# Fitting a Minibinder to TonB, One Change at a Time

The target is the energy transducer TonB from *Nitrospira*, and the binder is a 72-residue minibinder.

Target sequence: MPSIRESIRLVNRPTPRAREAIVSRILHADYGWLAEMLFAKVEQSKRYPTFAKSRRWQGNVMLQAVIHEDGSISDITIVTPSGHSILDLDAVALLEQASPVQLKYPLGQSHVVVHIPIGYRLE

Starting binder sequence: ESEVEKEMEELLESLPELAKSKDFLRIVLAFIDKYGDDKKKLKKAIKKMDKKIGKQSPEARKRWEKVKKALQ

Backbone model:
């Protein structure tokens, strides 16, 4: 049961002091603000593709992406496909359109690798 | 319908530059949605796009091939 908070993990090797701050925030999602920003941007744009809706296709896509300190999003890959390629491509397009995000706070490192779940459910 | 055909022609004219853009997937998928299940028009559109993409970068052709597979 991955949550967006668990999907945003620290991938860098920070200094001991920075590591301590990161560890103390893992219990409260150190990059929770980033997860919320990404979720909000994706959900704001999300539409059910008509091609998939007419066929009643459903599924969950898990994406991986790299978020840079300037807010740009790169290296978007499909970690877990939904079972229907059109839904997978729609999810990729949603994340591409979220780039660049306007970061509320500095990342504290050059980039962060994130996992973003996107669900397509009817009714 | 004739409005949809005009939009298809405009898309095809901008396809070389669009294929390099990060907006490529969004615009192509949104346009495909307008056809719904009109298989005949979709088949024509795919054939025309194949011709135009053939002269593009390998990255553009790769992105287009993903869309073609998703429609099968």
């Amino acid at each position: 049961m991955p949550s967006i908070r668990e999907s945003i993990r620290l991938v860098n090797r920070p200094t001991p002091r920075a590591r301590e701050a990161i560890v103390s925030r893992i219990l409260h999602a150190d990059y929770g603000w980033l997860a919320e920003m990404l979720f909000a941007k994706v959900e704001q744009s999300k539409r059910y593709p008509t091609f998939a809706k007419s066929r009643r296709w459903q599924g969950n896509v898990m994406l991986q992406a790299v978020i840079h300190e300037d807010g740009s999003i790169s290296d978007i890959t499909i970690v877990t496909p939904s079972g229907h390629s059109i839904l997978d491509l729609d999810a990729v397009a949603l994340l591409e359109q979220a780039s660049p995000v306007q970061l509320k706070y500095p990342l504290g490192q050059s980039h962060v690798v994130v996992h973003i779940p996107i669900g397509y459910r009817l009714e | 319908e004739s409005e949809v055909e005009k939009e298809m022609e405009e898309l095809l004219e901008s396809l070389p530059e669009l294929a390099k853009s990060k907006d490529f997937l969004r615009i192509v998928l949104a346009f495909i949605d307008k056809y719904g299940d009109d298989k005949k028009k979709l088949k024509k559109a795919i054939k025309k796009m194949d011709k135009k993409i053939g002269k593009q970068s390998p990255e553009a052709r790769k992105r287009w091939e993903k869309v073609k597979k998703a429609l099968q």

Every structure and every binding change described here is computed, by a model that scores predicted interfaces; nothing has been measured.

## Trial 1: Arg26→Glu

Arg26 sits on the binder's helix 2. In the starting design, its side chain hydrogen-bonds to the target's Gln97 and lies against that same residue. The change replaces a long, positively charged side chain with a shorter, negative one.

By the score, the variant is far inferior to the starting design, which therefore remains the best design so far. The model finds no reliable placement for Glu26, so no new contacts can be described. A plausible reason is charge: Glu96 neighbours Gln97 in the target, and a second negative group near it would probably be unwelcome.

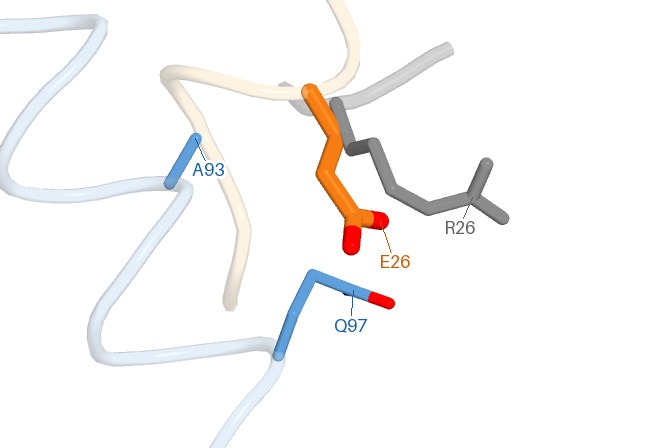
Arg26→Glu near the target's Ala93 and Gln97, with the old side chain in gray, the new one in orange and the target's residues in blue; the variant is laid onto the earlier design's pose. Throughout, dashed lines are the polar contacts of just the one model drawn; the discussion ignores those that don't recur across predictions.

## Trial 2: Ala70→Val

Ala70 is on helix 4, near the binder's C-terminus. Its small methyl group rests against the target's Ser85, Ile86 and Leu89, all on one target helix. Valine is also nonpolar, but bulkier.

Predicted binding is greatly reduced, and Ala70 is kept. Val70 has no dependable modelled position. Since the two residues are alike in polarity, size is the likelier problem: the space beside this target helix may be too tight for the extra carbons.

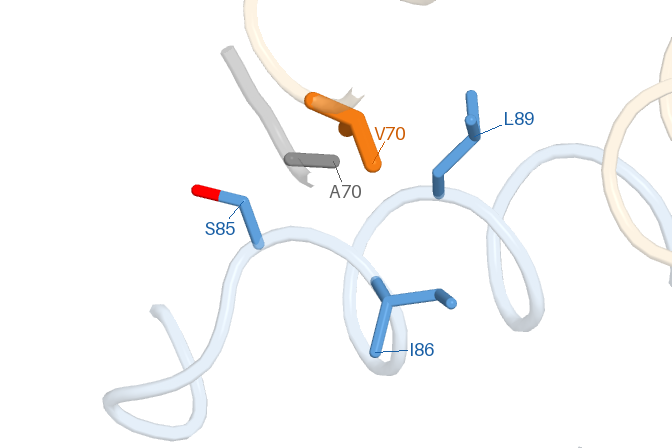
Ala70→Val beside the target's Ser85, Ile86 and Leu89.

## Trial 3: Lys22→Met

Lys22, near the start of helix 2, uses its side chain to hydrogen-bond to the backbone of the target's Ser99. Methionine is long and flexible too, but uncharged and nonpolar.

The variant ranks far lower than the best design so far, so Lys22 stays. The predicted pose is too uncertain to show what Met22 touches. One likely factor is that methionine's side chain cannot replace the lysine's hydrogen bond at this polar edge.

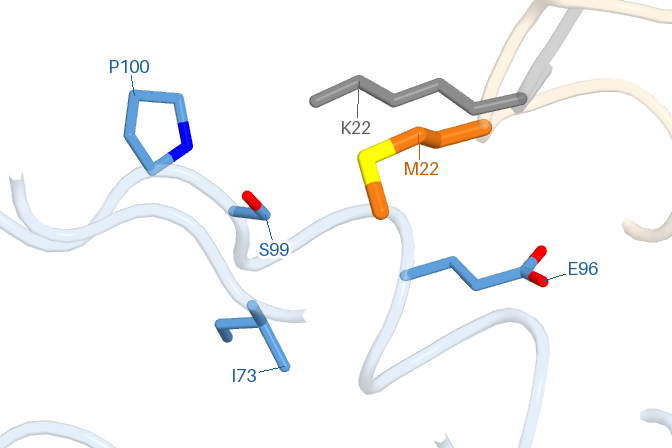
Lys22→Met near the target's Ile73, Glu96, Ser99 and Pro100.

## Trial 4: Leu25→Tyr + Arg26→Asn + Asp37→Tyr

Three binder positions change together. Leu25, on helix 2, nestles against the target's Leu89, Val92 and Ala93. Arg26 hydrogen-bonds to Gln97 and lies against it. Asp37, in the loop after helix 2, forms a salt bridge with the target's Arg55.

The combination scores below the best design so far, a plain loss though not one of the largest, and none of it is carried forward. No trustworthy contacts emerge for the three new residues. The swap gives up a salt bridge and puts a bulky aromatic ring where leucine fitted, and either could contribute; the trial cannot say which change matters most.

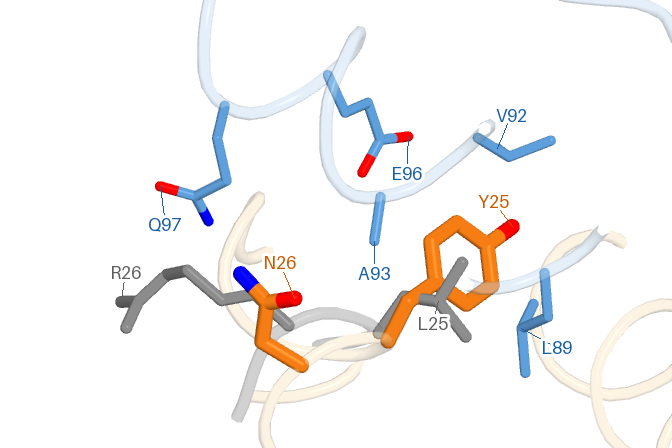
Leu25→Tyr and Arg26→Asn near the target's Leu89, Val92, Ala93, Glu96 and Gln97.

## Trial 5: Arg63→Gln

Arg63 lies on helix 4, where it only grazes the target's Glu96. Glutamine is shorter and still polar, but has no charge.

Predicted binding is improved, and Gln63 is carried forward into a new best design so far. The contacts do not explain why. Gln63 has no lasting contact with the target, and Leu25 and Ala70 both lose their packing against Leu89. On charge alone, removing a positive group near Glu96 would not be expected to help.

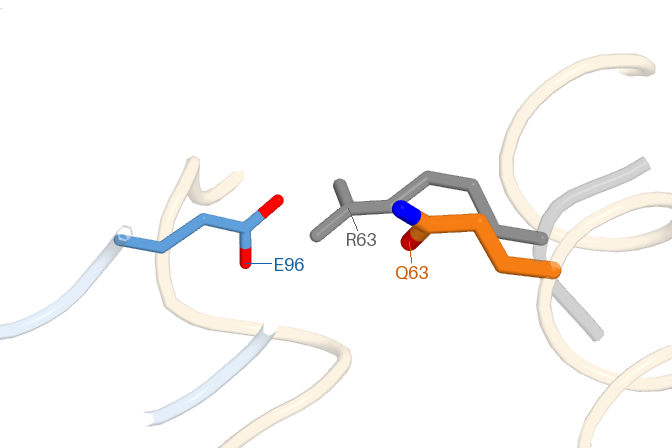
Arg63→Gln near the target's Glu96.

## Trial 6: Ala70→Glu

Position 70 changes again, now in the design carrying Gln63. Ala70 here rests against the target's Ser85 and Ile86. Glutamate is both larger than alanine and negatively charged.

The result is a large predicted loss, and alanine is retained. The model cannot place Glu70 with confidence. The likely reason is that a bulky charged group is poorly suited to a close, partly nonpolar contact that a methyl group fills.

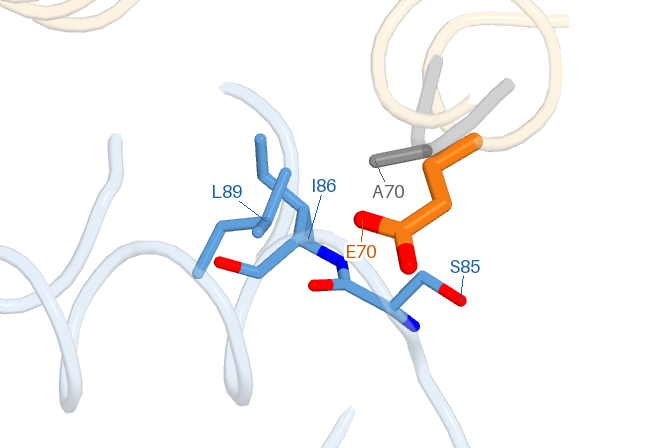
Ala70→Glu near the target's Ser85, Ile86 and Leu89, with the variant laid onto the earlier design's pose.

## Trial 7: Leu25→Ala + Arg26→Glu + Gln63→Arg

Leu25 covers the target's Val92 and Ala93, while Arg26 lies against Gln97. Gln63 has no lasting target contact, and its change restores the starting residue. The other two shorten a nonpolar side chain and reverse a charge.

Together they score far below the best design so far, which is left unchanged. None of the three new side chains has a reliable modelled contact. The loss of leucine's nonpolar surface is a reasonable suspect, as is the negative charge near Glu96, but the trial does not separate them.

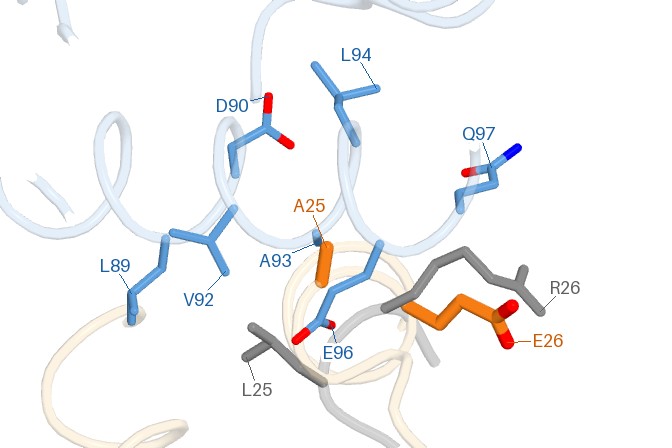
Leu25→Ala and Arg26→Glu near the target's Leu89, Asp90, Val92, Ala93, Leu94, Glu96 and Gln97, with the variant laid onto the earlier design's pose.

## Trial 8: Lys22→Ile + Arg26→Lys + Leu71→Arg

Lys22 now has only slight contact with the target's Glu96 and Ser99. Arg26 lies along Gln97, and Leu71, on helix 4, presses against Phe51. The changes make position 22 nonpolar, keep position 26 positive and put a positive charge at position 71.

The variant ranks far lower, and all three original residues stay. Its interface is not predicted clearly enough to assign new contacts. Placing charged arginine against the aromatic, nonpolar Phe51 may be part of the trouble, though the blame cannot be fixed on one change.

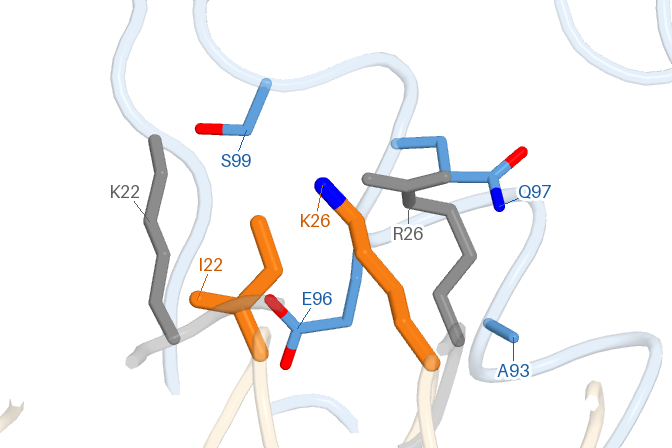
Lys22→Ile and Arg26→Lys near the target's Ala93, Glu96, Gln97 and Ser99.

## Trial 9: Ala30→Glu

Ala30 is on helix 2 and makes only light contact with the target's Arg47. Glutamate brings a longer side chain and a negative charge towards that positive residue.

Predicted binding is essentially unchanged, so the best design so far keeps Ala30. Glu30 touches Arg47 just as lightly as alanine did. Opposite charges attract in principle, but no salt bridge appears in the model, which fits the flat result.

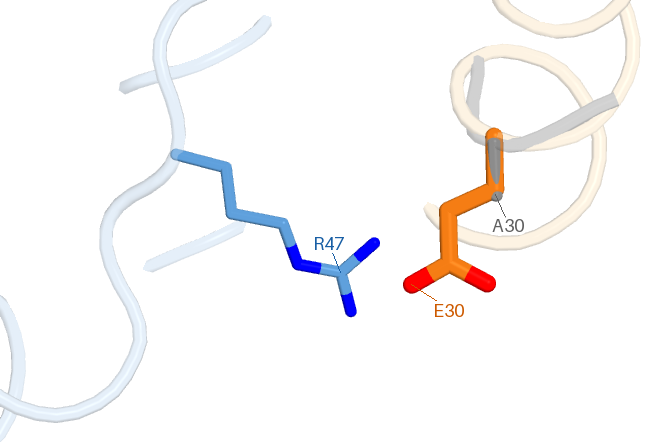
Ala30→Glu near the target's Arg47.

## Trial 10: Arg26→Glu

This is the change from Trial 1, now made alone in the design with Gln63. Arg26 still lies against the target's Gln97, but its hydrogen bond is no longer among the predicted contacts.

Again the predicted loss is large, and Arg26 remains. Glu26 has no well-defined placement. The same inference holds: a negative side chain probably suits this spot poorly, with Glu96 so close by.

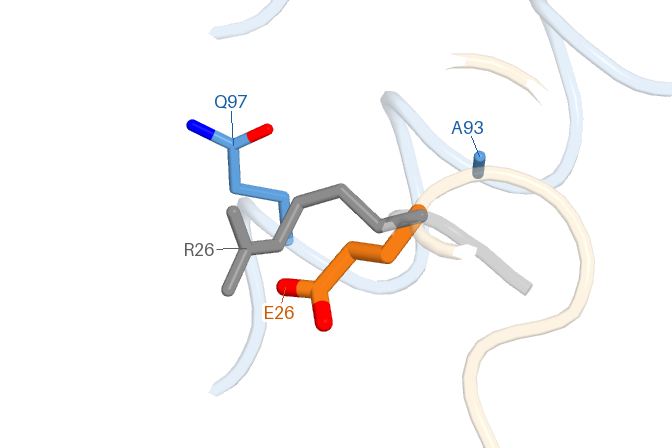
Arg26→Glu near the target's Ala93 and Gln97, with the variant laid onto the earlier design's pose.

## Trial 11: Asp37→Asn + Leu42→Met + Ala70→Leu

Asp37 has slight contact with the target's Ser54 and Arg55. Leu42, on helix 3, sits against Phe51, and Ala70 against Ser85 and Ile86. The changes remove a charge, exchange one nonpolar side chain for a more flexible one and enlarge the residue at position 70.

By the score, the combination is far inferior, and nothing is carried forward. The new contacts cannot be resolved. Extra bulk at position 70 is a possible cause, but the other two changes are not cleared.

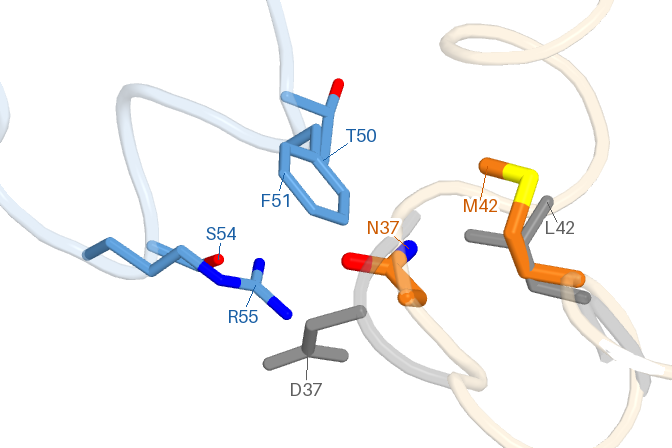
Asp37→Asn and Leu42→Met near the target's Thr50, Phe51, Ser54 and Arg55, with the variant laid onto the earlier design's pose.

## Trial 12: Gly36→Ala

Gly36 is in the loop after helix 2, with slight contact to the target's Thr50 and Phe51. Alanine adds a single methyl group.

The variant ranks higher, and Ala36 joins Gln63 in the best design so far. Ala36 now lies firmly against Thr50 and Phe51. Elsewhere, the side chains of Lys22, Arg26 and Asp33 hydrogen-bond to the Ser99 backbone, Gln97 and the Phe51 backbone respectively, and Lys39 no longer sits close to the similarly charged Arg55. The added methyl probably helps by offering nonpolar surface to Phe51.

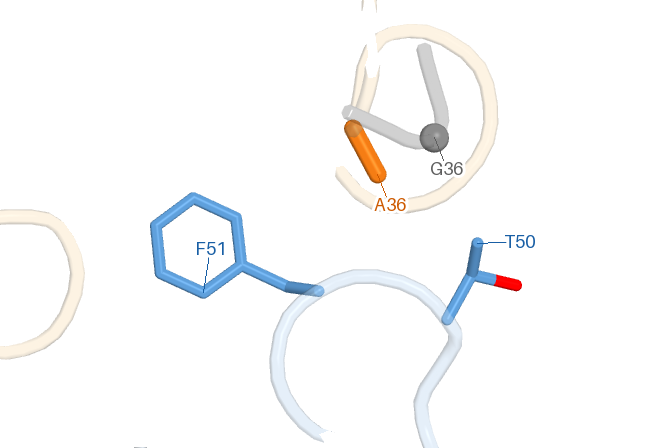
Gly36→Ala beside the target's Thr50 and Phe51.

## Trial 13: Ala70→Glu

Glutamate is tried again at position 70, this time with Ala36 in place. As before, Ala70 rests against the target's Ser85 and Ile86.

Predicted binding is greatly reduced, and Ala70 stays. This time the pose is clear enough to read. Glu70 lies against Trp57, His84 and Ser85, and its side chain hydrogen-bonds to the backbone of Ser85 and Ile86. Arg26 gains contact with Ala93, and Val67 with Ile86. However, Lys22 loses its hydrogen bond to Ser99, and Leu25 loses its packing against Val92 and Ala93. The new contacts apparently do not repay those losses and the cost of burying a charge.

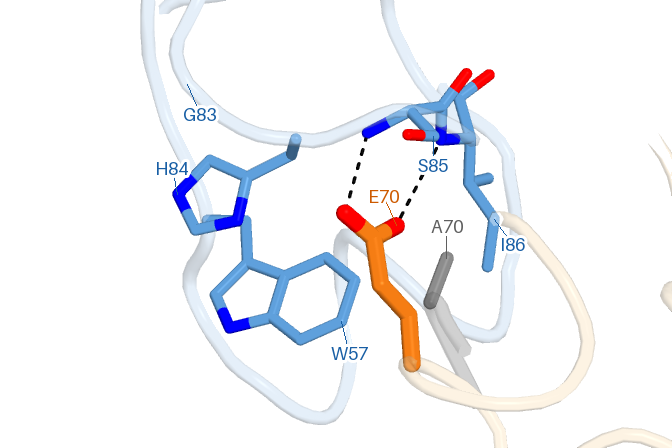
Ala70→Glu near the target's Trp57, Gly83, His84, Ser85 and Ile86, with the earlier binder laid onto the new pose.

## Trial 14: Arg26→Lys + Asp37→Asn + Leu71→Met

Arg26 hydrogen-bonds to the target's Gln97 and lies against it. Asp37 hydrogen-bonds to Ser54, and Leu71 presses against Phe51. The changes keep the positive charge at 26, remove the negative one at 37 and keep position 71 nonpolar.

The combination is superior by the score, and all three changes are carried forward. Lys26 keeps both contacts with Gln97, and Met71 still covers Phe51. Asn37 has only light contact with Thr50 and Ser54. The gain may owe something to chemistry being conserved at 26 and 71, but the contacts do not show where it arises, and no single change can claim it.

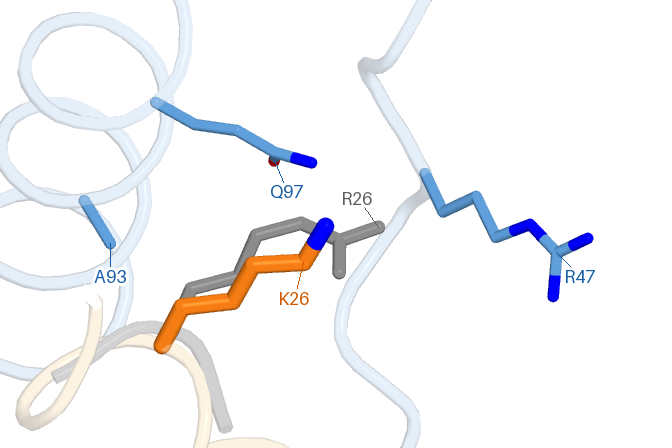
Arg26→Lys near the target's Arg47, Ala93 and Gln97.

## Trial 15: Lys26→Glu + Leu29→Ser + Ala70→Glu

Lys26 hydrogen-bonds to the target's Gln97 and lies against it. Leu29, one helical turn from Leu25, packs against Leu89, and Ala70 meets Ser85 and Ile86. Two positions gain a negative charge, and one swaps a nonpolar side chain for a small polar one.

The variant scores far below the best design so far, which is kept intact. No reliable contacts can be assigned to the new residues. Added negative charge and lost nonpolar surface are both reasonable explanations, and this trial cannot weigh them.

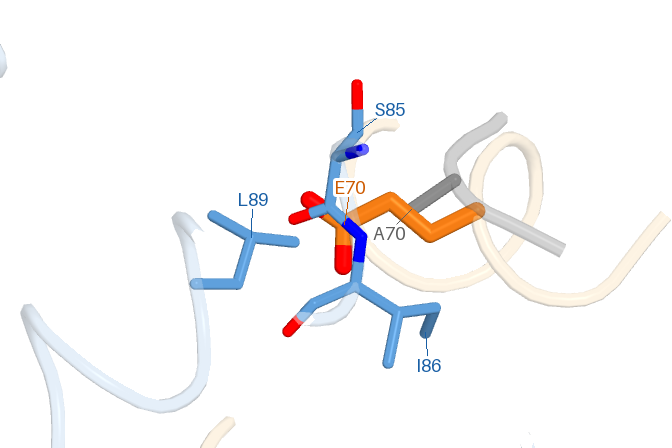
Ala70→Glu near the target's Ser85, Ile86 and Leu89, with the variant laid onto the earlier design's pose.

## Trial 16: Leu25→Ala + Lys26→Glu + Ala70→Ser

Leu25 fills the space beside the target's Leu89, Val92 and Ala93. Lys26 holds Gln97, and Ala70 rests on Ser85 and Ile86. The changes trim the leucine, reverse the charge at 26 and add a hydroxyl group at 70.

This is another large predicted loss, and none of the changes is kept. The model leaves the new side chains without a dependable position. Less nonpolar surface at 25 and a negative charge at 26 may both contribute; serine's own effect remains unknown.

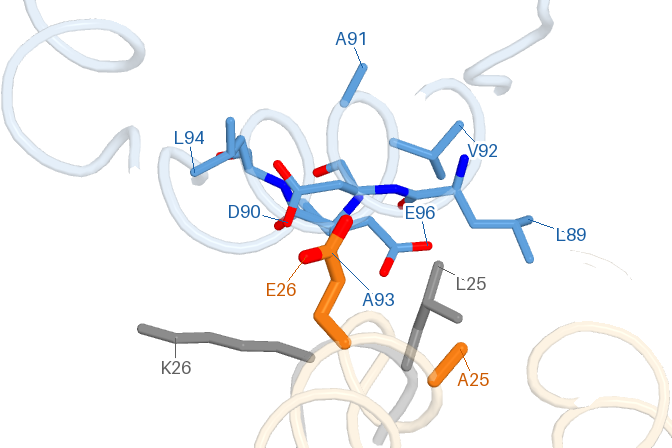
Leu25→Ala and Lys26→Glu near the target's Leu89, Asp90, Ala91, Val92, Ala93, Leu94 and Glu96, with the variant laid onto the earlier design's pose.

## Trial 17: Leu29→Ser

Here the position 29 change from Trial 15 is made alone. Leu29 packs against the target's Leu89, nonpolar against nonpolar. Serine is smaller and polar.

Predicted binding falls sharply, and Leu29 is retained. Ser29 cannot be placed with confidence. Because nothing else differs, the loss belongs to this change, probably because serine cannot supply the nonpolar surface that meets Leu89.

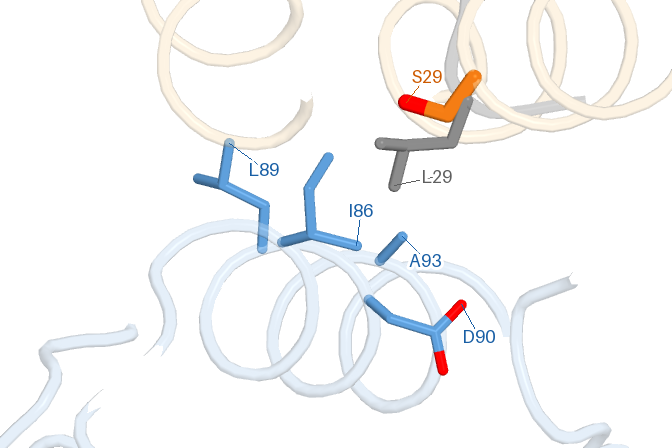
Leu29→Ser near the target's Ile86, Leu89, Asp90 and Ala93, with the variant laid onto the earlier design's pose.

## Trial 18: Lys22→Ser + Lys26→Thr + Ala60→Asn

Lys22 hydrogen-bonds through its side chain to the backbone of the target's Ser99. Lys26 hydrogen-bonds to Gln97 and lies against it. Ala60, on helix 4, has no lasting contact with the target. The changes replace two long, charged side chains with short, polar ones and make position 60 polar.

The variant ranks higher than the best design so far, and all three changes are carried forward. Ser22 hydrogen-bonds to Gln97 through its own backbone, while Thr26 keeps both the hydrogen bond and the contact that lysine made there. Asn60 still has no lasting contact. Asp23 gains a hydrogen bond to Gln97, and Leu42 packs against Phe51. Short polar side chains seem to suit the area around Gln97, though the three changes' shares are not separated.

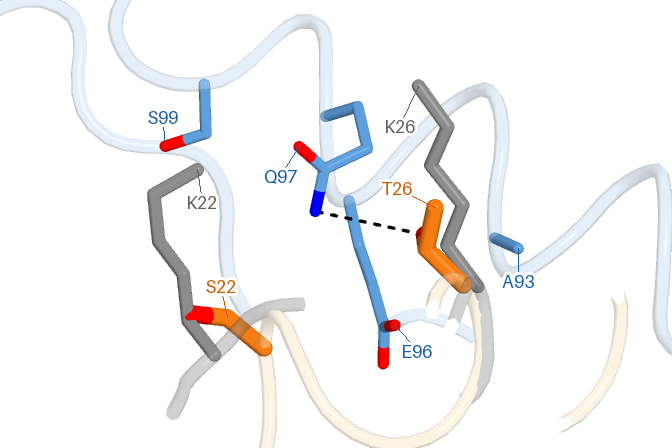
Lys22→Ser and Lys26→Thr near the target's Ala93, Glu96, Gln97 and Ser99.

## Trial 19: Ala70→Glu

Glutamate returns to position 70 in the updated design. Ala70 still rests against the target's Ser85 and Ile86.

The variant is far inferior by the score, and Ala70 stays. Glu70 has no reliable placement here. As before, a large charged side chain is probably a poor substitute for a small nonpolar one in this close contact.

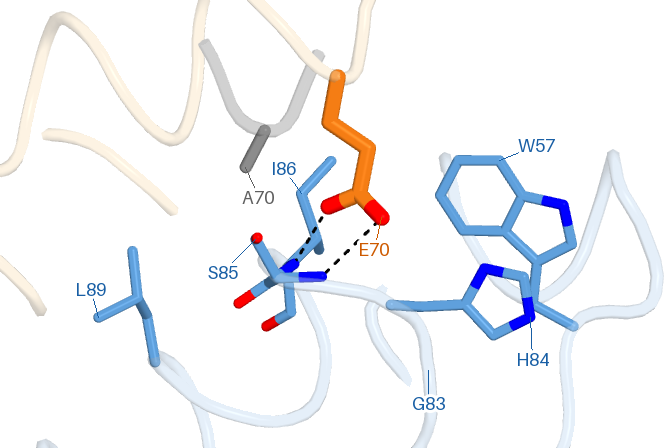
Ala70→Glu near the target's Trp57, Gly83, His84, Ser85, Ile86 and Leu89.

## The final design

The best design overall is the one from Trial 18. It differs from the start by Lys22→Ser, Arg26→Thr, Gly36→Ala, Asp37→Asn, Ala60→Asn, Arg63→Gln and Leu71→Met. It ranks far higher than the starting design, with a confidently predicted interface.

Final binder sequence: ESEVEKEMEELLESLPELAKSSDFLTIVLAFIDKYANDKKKLKKAIKKMDKKIGKQSPENRKQWEKVKKAMQ

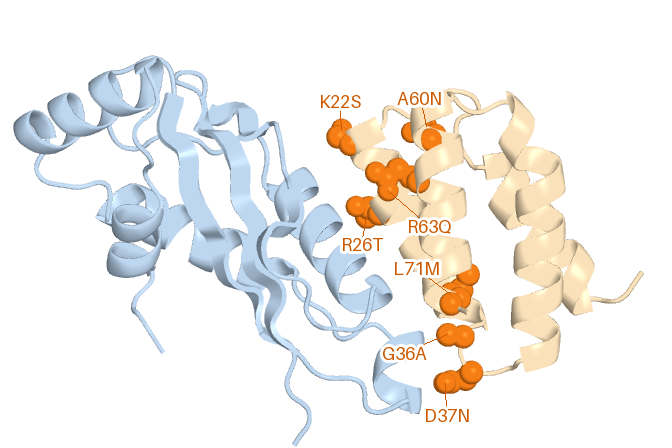
The whole final complex, with the target in pale blue, the binder in pale orange and the side chains that differ from the start as orange spheres.

## What this target wants from a binder

The predictions favor a nonpolar core on binder helix 2. Leu25 meets the target's Leu89, Val92 and Ala93, and Leu29 meets Leu89. Serine at 29 is costly on its own; position 25 changed only alongside others, so its importance is likely but not isolated.

Position 70 favors alanine, against Ser85 and Ile86. Valine and glutamate each bring a large predicted loss alone, glutamate repeatedly, even when it gains hydrogen bonds. Leucine and serine appeared only in losing combinations, so their own effects are uncertain.

Around Gln97, the predictions favor a side chain at 26 that can hydrogen-bond without a negative charge. Arginine, lysine and threonine all make that contact, while glutamate is heavily penalized. Position 22 seems to prefer polar residues: methionine alone fares badly, and serine belongs to a winning combination. Asp23 adds another hydrogen bond to Gln97.

Near Phe51, the predictions favor modest nonpolar groups: Ala36, which helps on its own, with Leu42 and either leucine or methionine at 71. Arginine at 71 is best avoided, though it was tested only in company. Asp33, never varied, hydrogen-bonds to Thr50 and Phe51 and is sensibly kept.

Finally, contacts are an incomplete guide. Arg63→Gln improves the prediction without gaining any, and Ala70→Glu can gain several and still lose.